The surface that this binder covered lay toward the C-terminal end of its target, an anti-sigma factor antagonist from Pseudonocardiaceae. It combined loops with parts of helices and a strand, and offered charged side chains, exposed backbone and small nonpolar patches.

Target sequence: MNTFDSSSQLETAESAESASGPNVATAVEWHDRSAVLTVSGEIDMVTAPRFEEALLEALHKEPATLVVDLSGVDFFASAGLSSLVTAYQRTDEHTELRVVATNSATVRPLQVTALDNKIPVHATREEALAA

The binder was a nanobody (VHH) of 122 residues, with this starting sequence: QVQLVESGGGSVQPGESLRLSCQASGRNSDLNVMAWYRQAPGKQRELVARITWDGKKFYGDSAWGRFTISRDNTRNTVYLQMTSLNVEDTAVYYCNGYPSSGIFYADGSSYWGRGTQVTVSS

Co-folded model of the target and the binder:
């Protein structure tokens, strides 16, 4: 039986919380006062409510930083962008929202809507956490 | 390309105030997200404060309650008002800015100033 090992950057993280749906999966990992919400699959009108719920639940726990890691997302529709806007508007001066986006499915929609000018976008989880 | 130039650094005594400025210039210098970072000798660079084009602010733990970030979009300038300075605030302070919309840089890079020294000593 093969077990999939966690990345070394998770050595200081607390237990992850996760939620799954048909075409989207989410997991939350803590790094001190930063939360990393990792998202994989497709974000469309059907799955966006689960994505938004995960965003708002993570924000409710009042991290200093919420990193939304979209590197595993291979489709990202306007409903997903709306969820990020909602999360951005919910933040205050104590919580910063940051995004990891690595492929055209996520980068292009962020650029076209100019959301990357409001929310810092990074190429790696490590850069987003170190920002 | 964009150039970021910091000013306003200097030497002060504990409890005093300083105001840092950073002006962006050059083509596409209307940076939508701007920030102040600092690096003390022997320490890693840390975020002090960040501000978006529309004025949404974020403060790191070291700045909370003592520092105020602001910006003047007509002059492409970001400010850091620092009050109640103490010795632990001694560092080089760097201005940072993210590119404006419409262009994604493949390496994810932002623009950095060369820094301005702040020294707090009795």
């Amino acid at each position: 039986m093969n077990t999939f090992d966690s990345s070394s950057q998770l050595e200081t993280a607390e237990s992850a919380e996760s939620a799954s749906g048909p075409n989207v999966a989410t997991a939350v990992e803590w790094h001190d006062r930063s939360a990393v919400l990792t998202v994989s699959g497709e974000i469309d009108m059907v799955t966006a409510p689960r994505f938004e719920e995960a965003l708002l639940e993570a924000l409710h726990k009042e991290p200093a930083t919420l990193v939304v890691d979209l590197s595993g997302v291979d489709f990202f529709a306007s409903a997903g962008l709306s969820s990020l806007v909602t999360a951005y508007q919910r933040t205050d001066e104590h919580t910063e929202l940051r995004v990891v986006a690595t492929n055209s499915a996520t980068v292009r929609p962020l650029q076209v809507t100019a959301l990357d000018n409001k929310i810092p976008v990074h190429a790696t989880r490590e850069e987003a956490l170190a920002a | 390309q964009v150039q970021l130039v910091e000013s306003g650094g200097g030497s002060v005594q504990p409890g005093e105030s300083l105001r840092l400025s950073c002006q962006a210039s050059g083509r596409n210098s209307d940076l939508n997200v701007m920030a102040w970072y600092r690096q003390a000798p022997g320490k890693q660079r840390e975020l002090v404060a960040r501000i978006t084009w529309d004025g949404k602010k974020f403060y790191g733990d070291s700045a909370w309650g003592r520092f105020t970030i602001s910006r003047d979009n007509t002059r492409n300038t970001v400010y850091l008002q620092m009050t109640s300075l103490n010795v632990e605030d001694t560092a080089v302070y760097y201005c940072n800015g993210y590119p404006s919309s419409g262009i994604f840089y493949a390496d994810g890079s932002s623009y950095w100033g060369r820094g301005t020294q702040v020294t707090v000593s009795s």

All structures and binding outcomes here were predicted by computer, and none was measured. Numbering is sequential along each chain and follows no antibody scheme.

In the starting design, CDR2 made most of the contacts, lying along target residues T91 to E96 and reaching Y88 and K118. CDR1 met target N117, while CDR3 touched target V107 and H122. Each variant was built on, and compared with, the best design so far, called the baseline.

## Variant 1: R50Y+T52S+Y59W+S100P

R50Y+T52S+Y59W+S100P greatly reduced predicted target engagement. In the baseline, binder R50 formed a salt bridge with target E96, binder T52 rested against target K118, and binder Y59 held target E93 through packing and a backbone hydrogen bond. Binder S100 only grazed target N117. The variant could not be placed reliably on the target. Losing the salt bridge or stiffening CDR3 with proline may have hurt, but the four changes could not be separated.

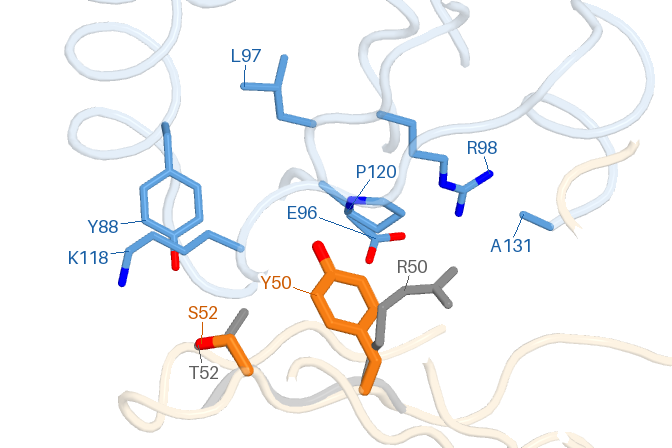
R50Y and T52S laid onto the baseline pose near target E96, R98 and K118, with old side chains gray, new ones orange and target residues blue. Only one of the repeated predictions is pictured each time, with dashes for its possible hydrogen bonds; the discussion ignores those that don't recur across predictions.

## Variant 2: S100A

S100A gave a worse predicted binder. It removed a hydroxyl from a CDR3 residue that had only brushed target N117, and no dependable pose emerged. So faint a contact did not explain the loss.

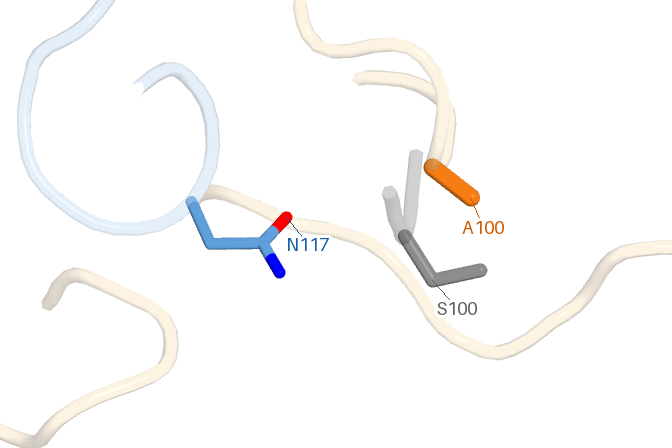
S100A beside target N117.

## Variant 3: K57S

With K57S, predicted binding deteriorated sharply. Binder K57, in CDR2, had lain against E93 in a target loop, and the variant's placement was uncertain. Lysine offers a long packing surface and a positive charge suited to a neighboring glutamate, so serine probably fell short in reach, charge or both.

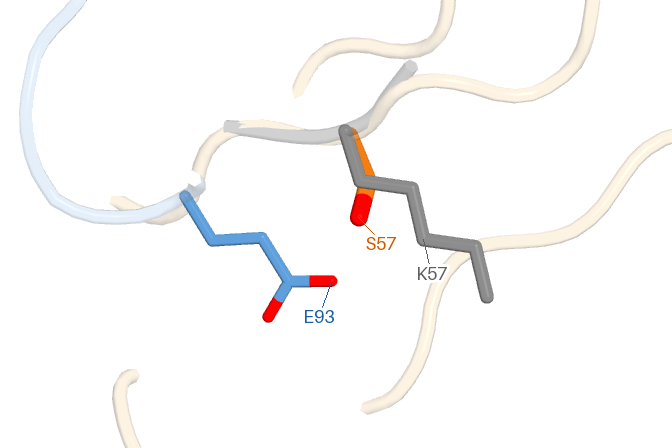
K57S laid onto the baseline pose beside target E93.

## Variant 4: F58L

F58L strongly reduced predicted engagement. The ring of binder F58 had spread across target H94, T95 and E96, where a loop entered a strand. Leucine kept the hydrophobic character but yielded no reliable pose, suggesting that this patch needed a broad, flat side chain.

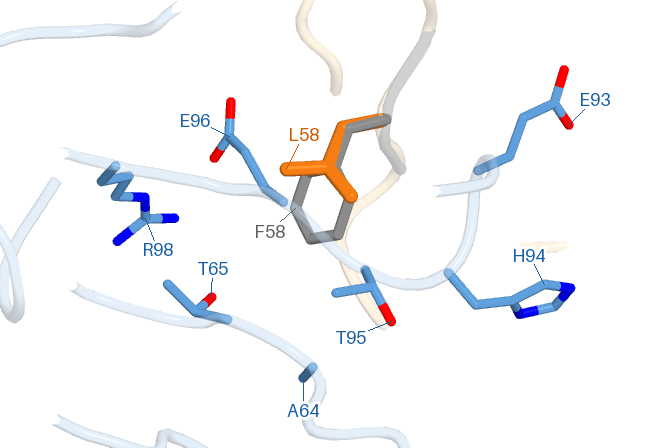
F58L laid onto the baseline pose near target H94, T95 and E96.

## Variant 5: R50N+K56R+P99H+F104N

R50N+K56R+P99H+F104N was predicted to be a worse binder. It removed the charge that had paired with target E96 and the ring that had covered target V107. It also replaced binder K56, which had packed against target Y88 and T91 and hydrogen-bonded to the latter. Binder P99 had made no lasting contact. With four changes and no trustworthy pose, the cause remained open.

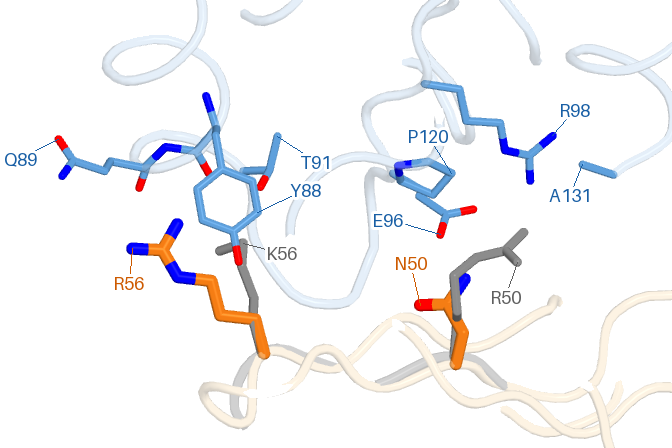
K56R and R50N laid onto the baseline pose near target Y88, T91 and E96.

## Variant 6: V33S+Y98P+S101G+F104P

Predicted binding deteriorated with V33S+Y98P+S101G+F104P. Binder Y98 had hydrogen-bonded to target H122 and binder F104 had leaned on target V107, while the other two positions had touched only lightly. The variant found no convincing placement. Proline restricts the backbone and lacks an amide hydrogen, so two of them may have reshaped CDR3.

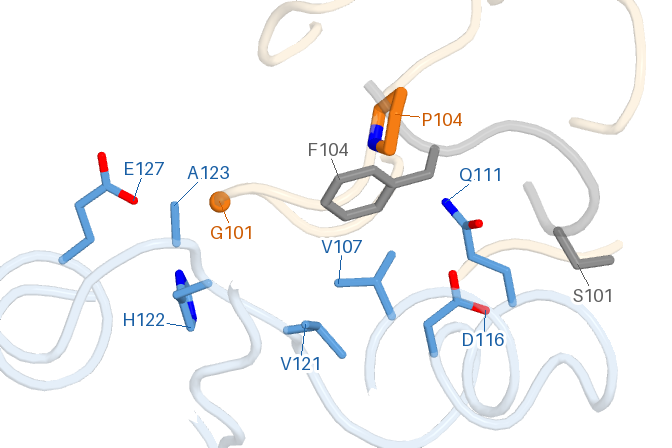
F104P and S101G with target V107, Q111 and D116.

## Variant 7: V33R+T52R+K57R+Y98H

V33R+T52R+K57R+Y98H lowered predicted engagement. Binder V33 had skimmed target N117 and P120, and binder T52, K57 and Y98 had met target K118, E93 and H122, respectively. The new contacts could not be established. An arginine beside target K118 might have been repelled, but that change was not tested alone.

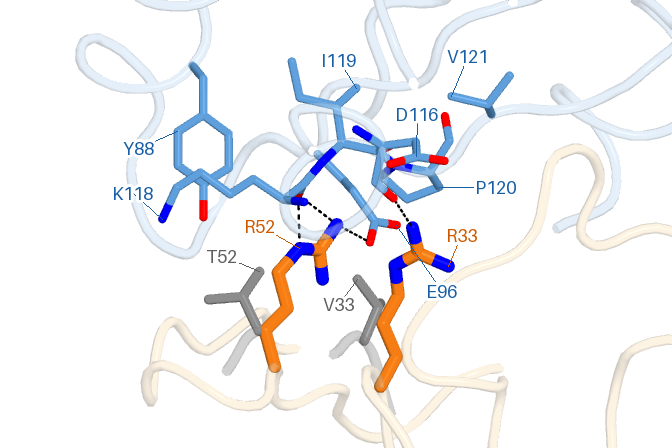
Binder T52R and V33R with target E96, K118 and P120.

## Variant 8: F58Y

F58Y made a far worse predicted binder. It added only a hydroxyl to the ring lying on target H94, T95 and E96, yet the pose became unreliable. The hydroxyl may have crowded the site or been buried without a partner. Together with F58L, this suggested a close fit to phenylalanine itself.

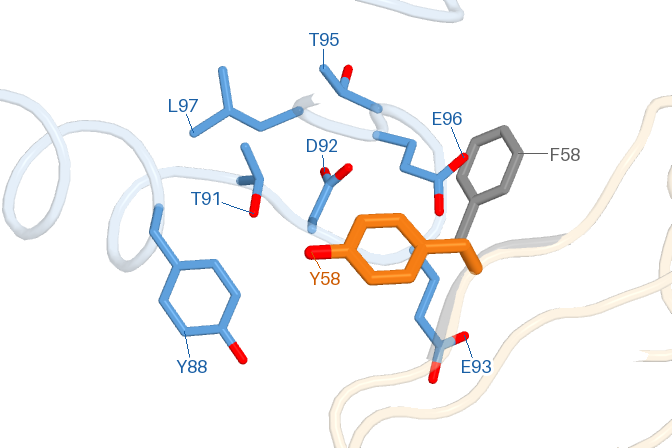
F58Y laid onto the baseline pose near target E93, T95 and E96.

## Variant 9: I103Y

With I103Y, predicted binding improved. In CDR3, binder I103 had grazed target Q111, whereas the tyrosine lightly touched target V121 and H122. Elsewhere, binder D54 lost its hydrogen bond to target Y88. These contacts did not account for the gain. I103Y was carried into the baseline.

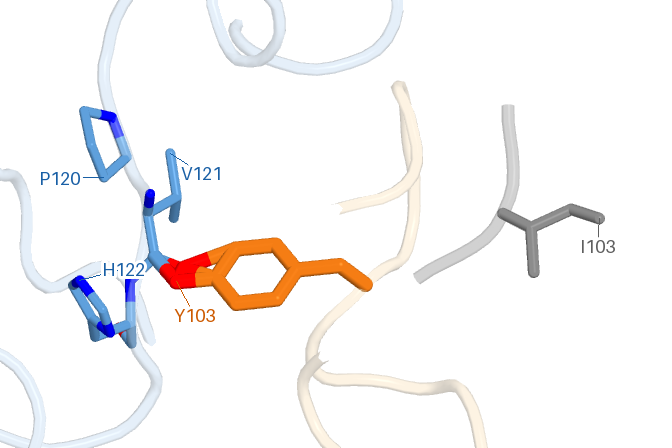
I103Y near target P120, V121 and H122, with the old binder laid onto the new pose.

## Variant 10: S100R

S100R left predicted engagement comparable to the baseline. Arginine, like serine, only brushed target N117, although binder framework residue Y37 gained packing against target A131. The long side chain apparently found room but no useful partner, and it was not kept.

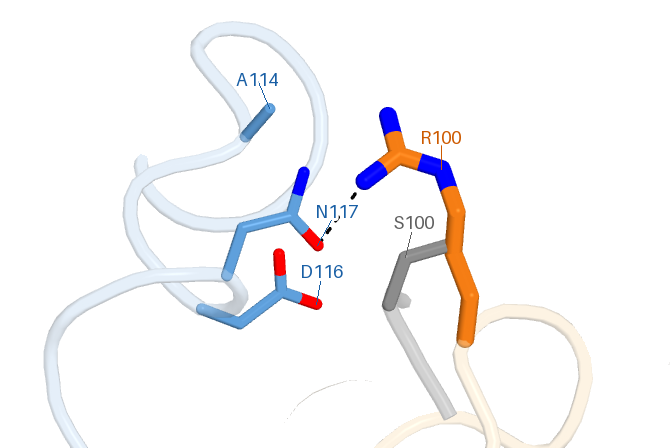
S100R with target A114, D116 and N117.

## Variant 11: T52W

T52W gave a far better predicted binder. Threonine at this CDR2 position had packed against target K118 alone. Tryptophan spanned target E96, K118 and P120 and hydrogen-bonded to the backbone of N117 and K118. Meanwhile, binder N32 exchanged its packing and hydrogen bond with target N117 for a bond to that residue's backbone.

An indole ring can cover proline and the nonpolar stems of charged side chains while donating a hydrogen bond. That combination probably explained the gain, and neither the serine nor the arginine tried here earlier offered such a ring. T52W joined the baseline.

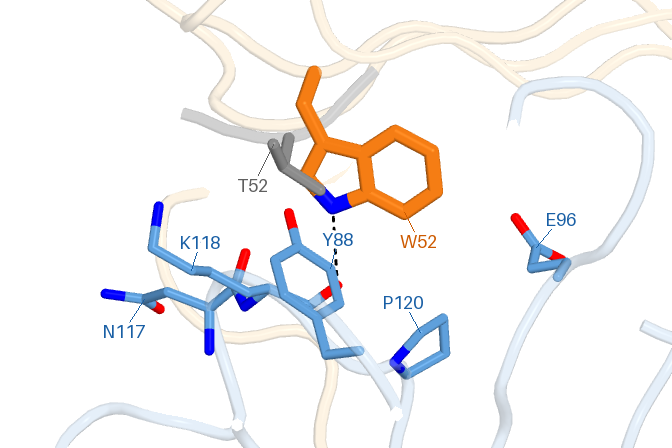
T52W among target E96, N117, K118 and P120.

## Variant 12: D54E+F104L+Y105W+A106T

Predicted binding improved with D54E+F104L+Y105W+A106T. Binder Y105 had made no stable contact, but W105 lay against target P120, paired backbone to backbone with V121, and bonded through its own backbone to H122. Binder L104 packed against target V121, which phenylalanine had only grazed, and binder T106 just reached target E127. Binder position 54 lost its salt bridge to target K118.

The new CDR3 contacts plausibly outweighed that loss, since backbone pairing can hold a loop in register, but no single change could be credited. All four were kept.

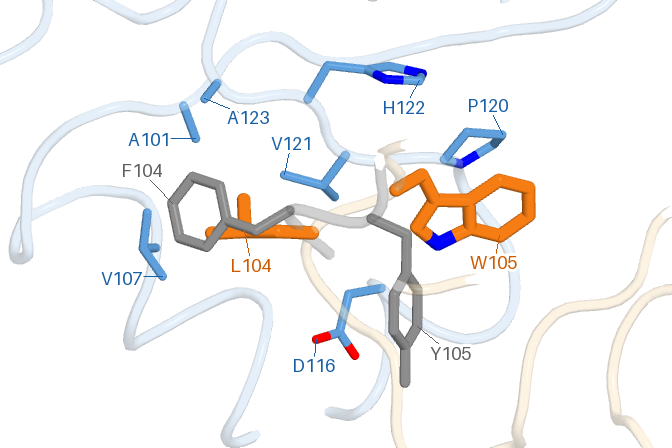
F104L and Y105W with target P120, V121 and H122.

## Variant 13: R50W+K57T+S100V+Y103N

R50W+K57T+S100V+Y103N greatly reduced predicted engagement. In the baseline, binder R50 and K57 had held target E96 and E93, and binder Y103 had by then settled against target Q111 and D116. The variant adopted a different pose, with binder W50 on target L81 and T113, the backbone of binder T57 bonded to target Q89, and binder N103 on target F75. Binder V100 made no lasting contact. Removing several anchors together probably cost the nanobody its original placement.

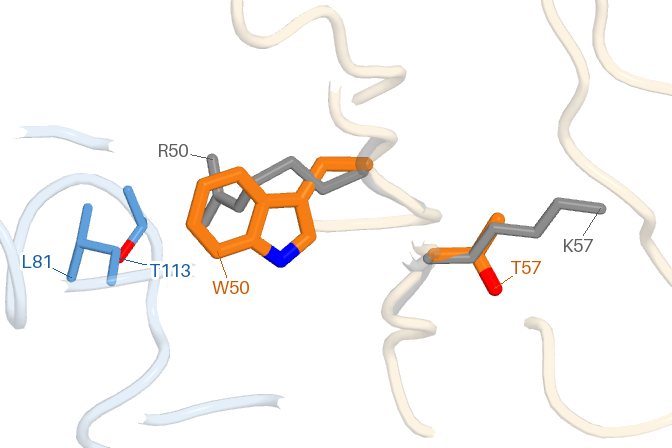
R50W and K57T with target L81 and T113, the old binder laid onto the new pose.

## Variant 14: N28D

N28D brought essentially no change in predicted binding. Neither asparagine nor aspartate at this CDR1 position kept contact with the target, so the added charge presumably had little to act on. The baseline stayed as it was.

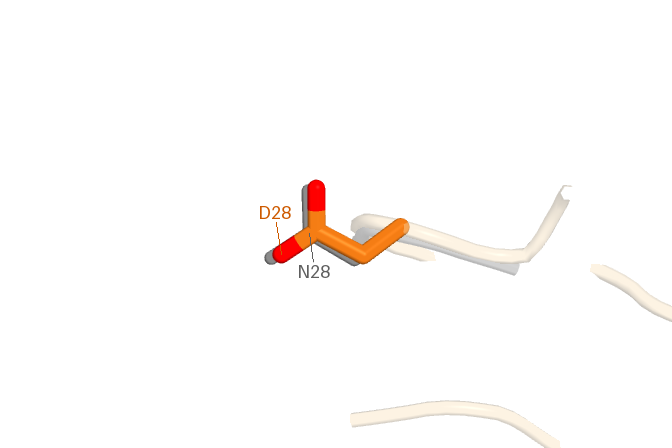
N28D, with no target residue close enough to be drawn.

## Variant 15: Y98R+S100A+S101G+S110G

With Y98R+S100A+S101G+S110G, predicted binding improved. Binder G101 made a backbone hydrogen bond to target N117, where serine had made no stable contact, and binder W105 gained packing against target H122. Binder position 100 still only brushed target N117, and binder positions 98 and 110 had no persistent contact in either the baseline or the variant.

Glycine's flexibility may have let CDR3 settle closer, though the changes were not separated. All four were kept, including S100A, which had been unfavorable alone in the starting design. Its effect either depended on context or was outweighed here.

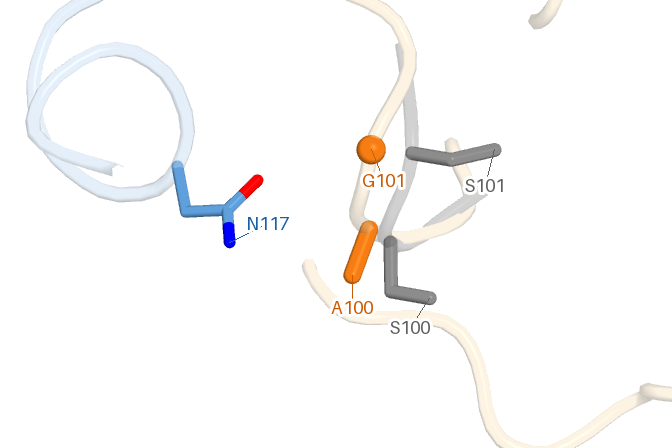
S100A and S101G beside target N117.

## The resulting design

The best design was variant 15, which carried T52W+D54E+Y98R+S100A+S101G+I103Y+F104L+Y105W+A106T+S110G. It was predicted to bind far better than the starting design, and its interface was modelled with confidence.

Final sequence: QVQLVESGGGSVQPGESLRLSCQASGRNSDLNVMAWYRQAPGKQRELVARIWWEGKKFYGDSAWGRFTISRDNTRNTVYLQMTSLNVEDTAVYYCNGRPAGGYLWTDGSGYWGRGTQVTVSS

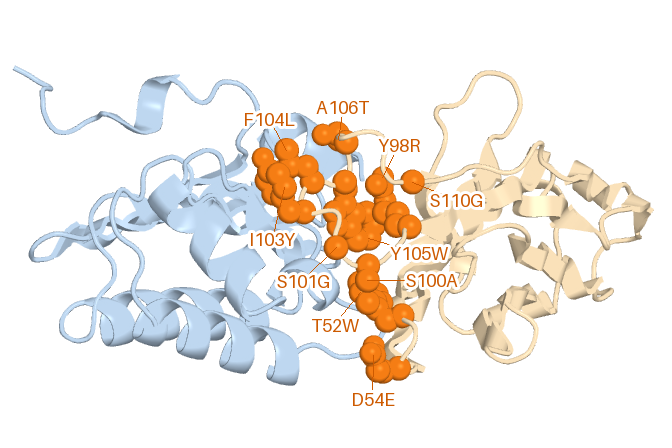
The whole final complex, with the target pale blue, the binder pale orange and side chains that differ from the start as orange spheres.

## What the target wanted from a binder

In CDR2, the predictions favored tryptophan at position 52, bridging target E96, K118 and P120. They also favored keeping phenylalanine at 58 against target H94 to E96, and lysine at 57 beside target E93. Salt bridges from binder R50 to target E96 and from binder D61 to target R33 persisted, as did the contacts of binder K56, Y59 and W64, although none of these positions was tested alone.

In CDR3, they favored tyrosine at 103, which ended against target V107 and Q111. With support only from grouped changes, they also favored glycine at 101 near target N117, and leucine at 104 and tryptophan at 105 along the target loop from P120 to A123, combining nonpolar packing with backbone pairing.

The clearest changes to avoid were shortening binder K57 to serine and replacing binder F58, even with leucine or tyrosine. Every variant that replaced binder R50 or added proline to CDR3 was also predicted to bind worse, though always alongside other changes.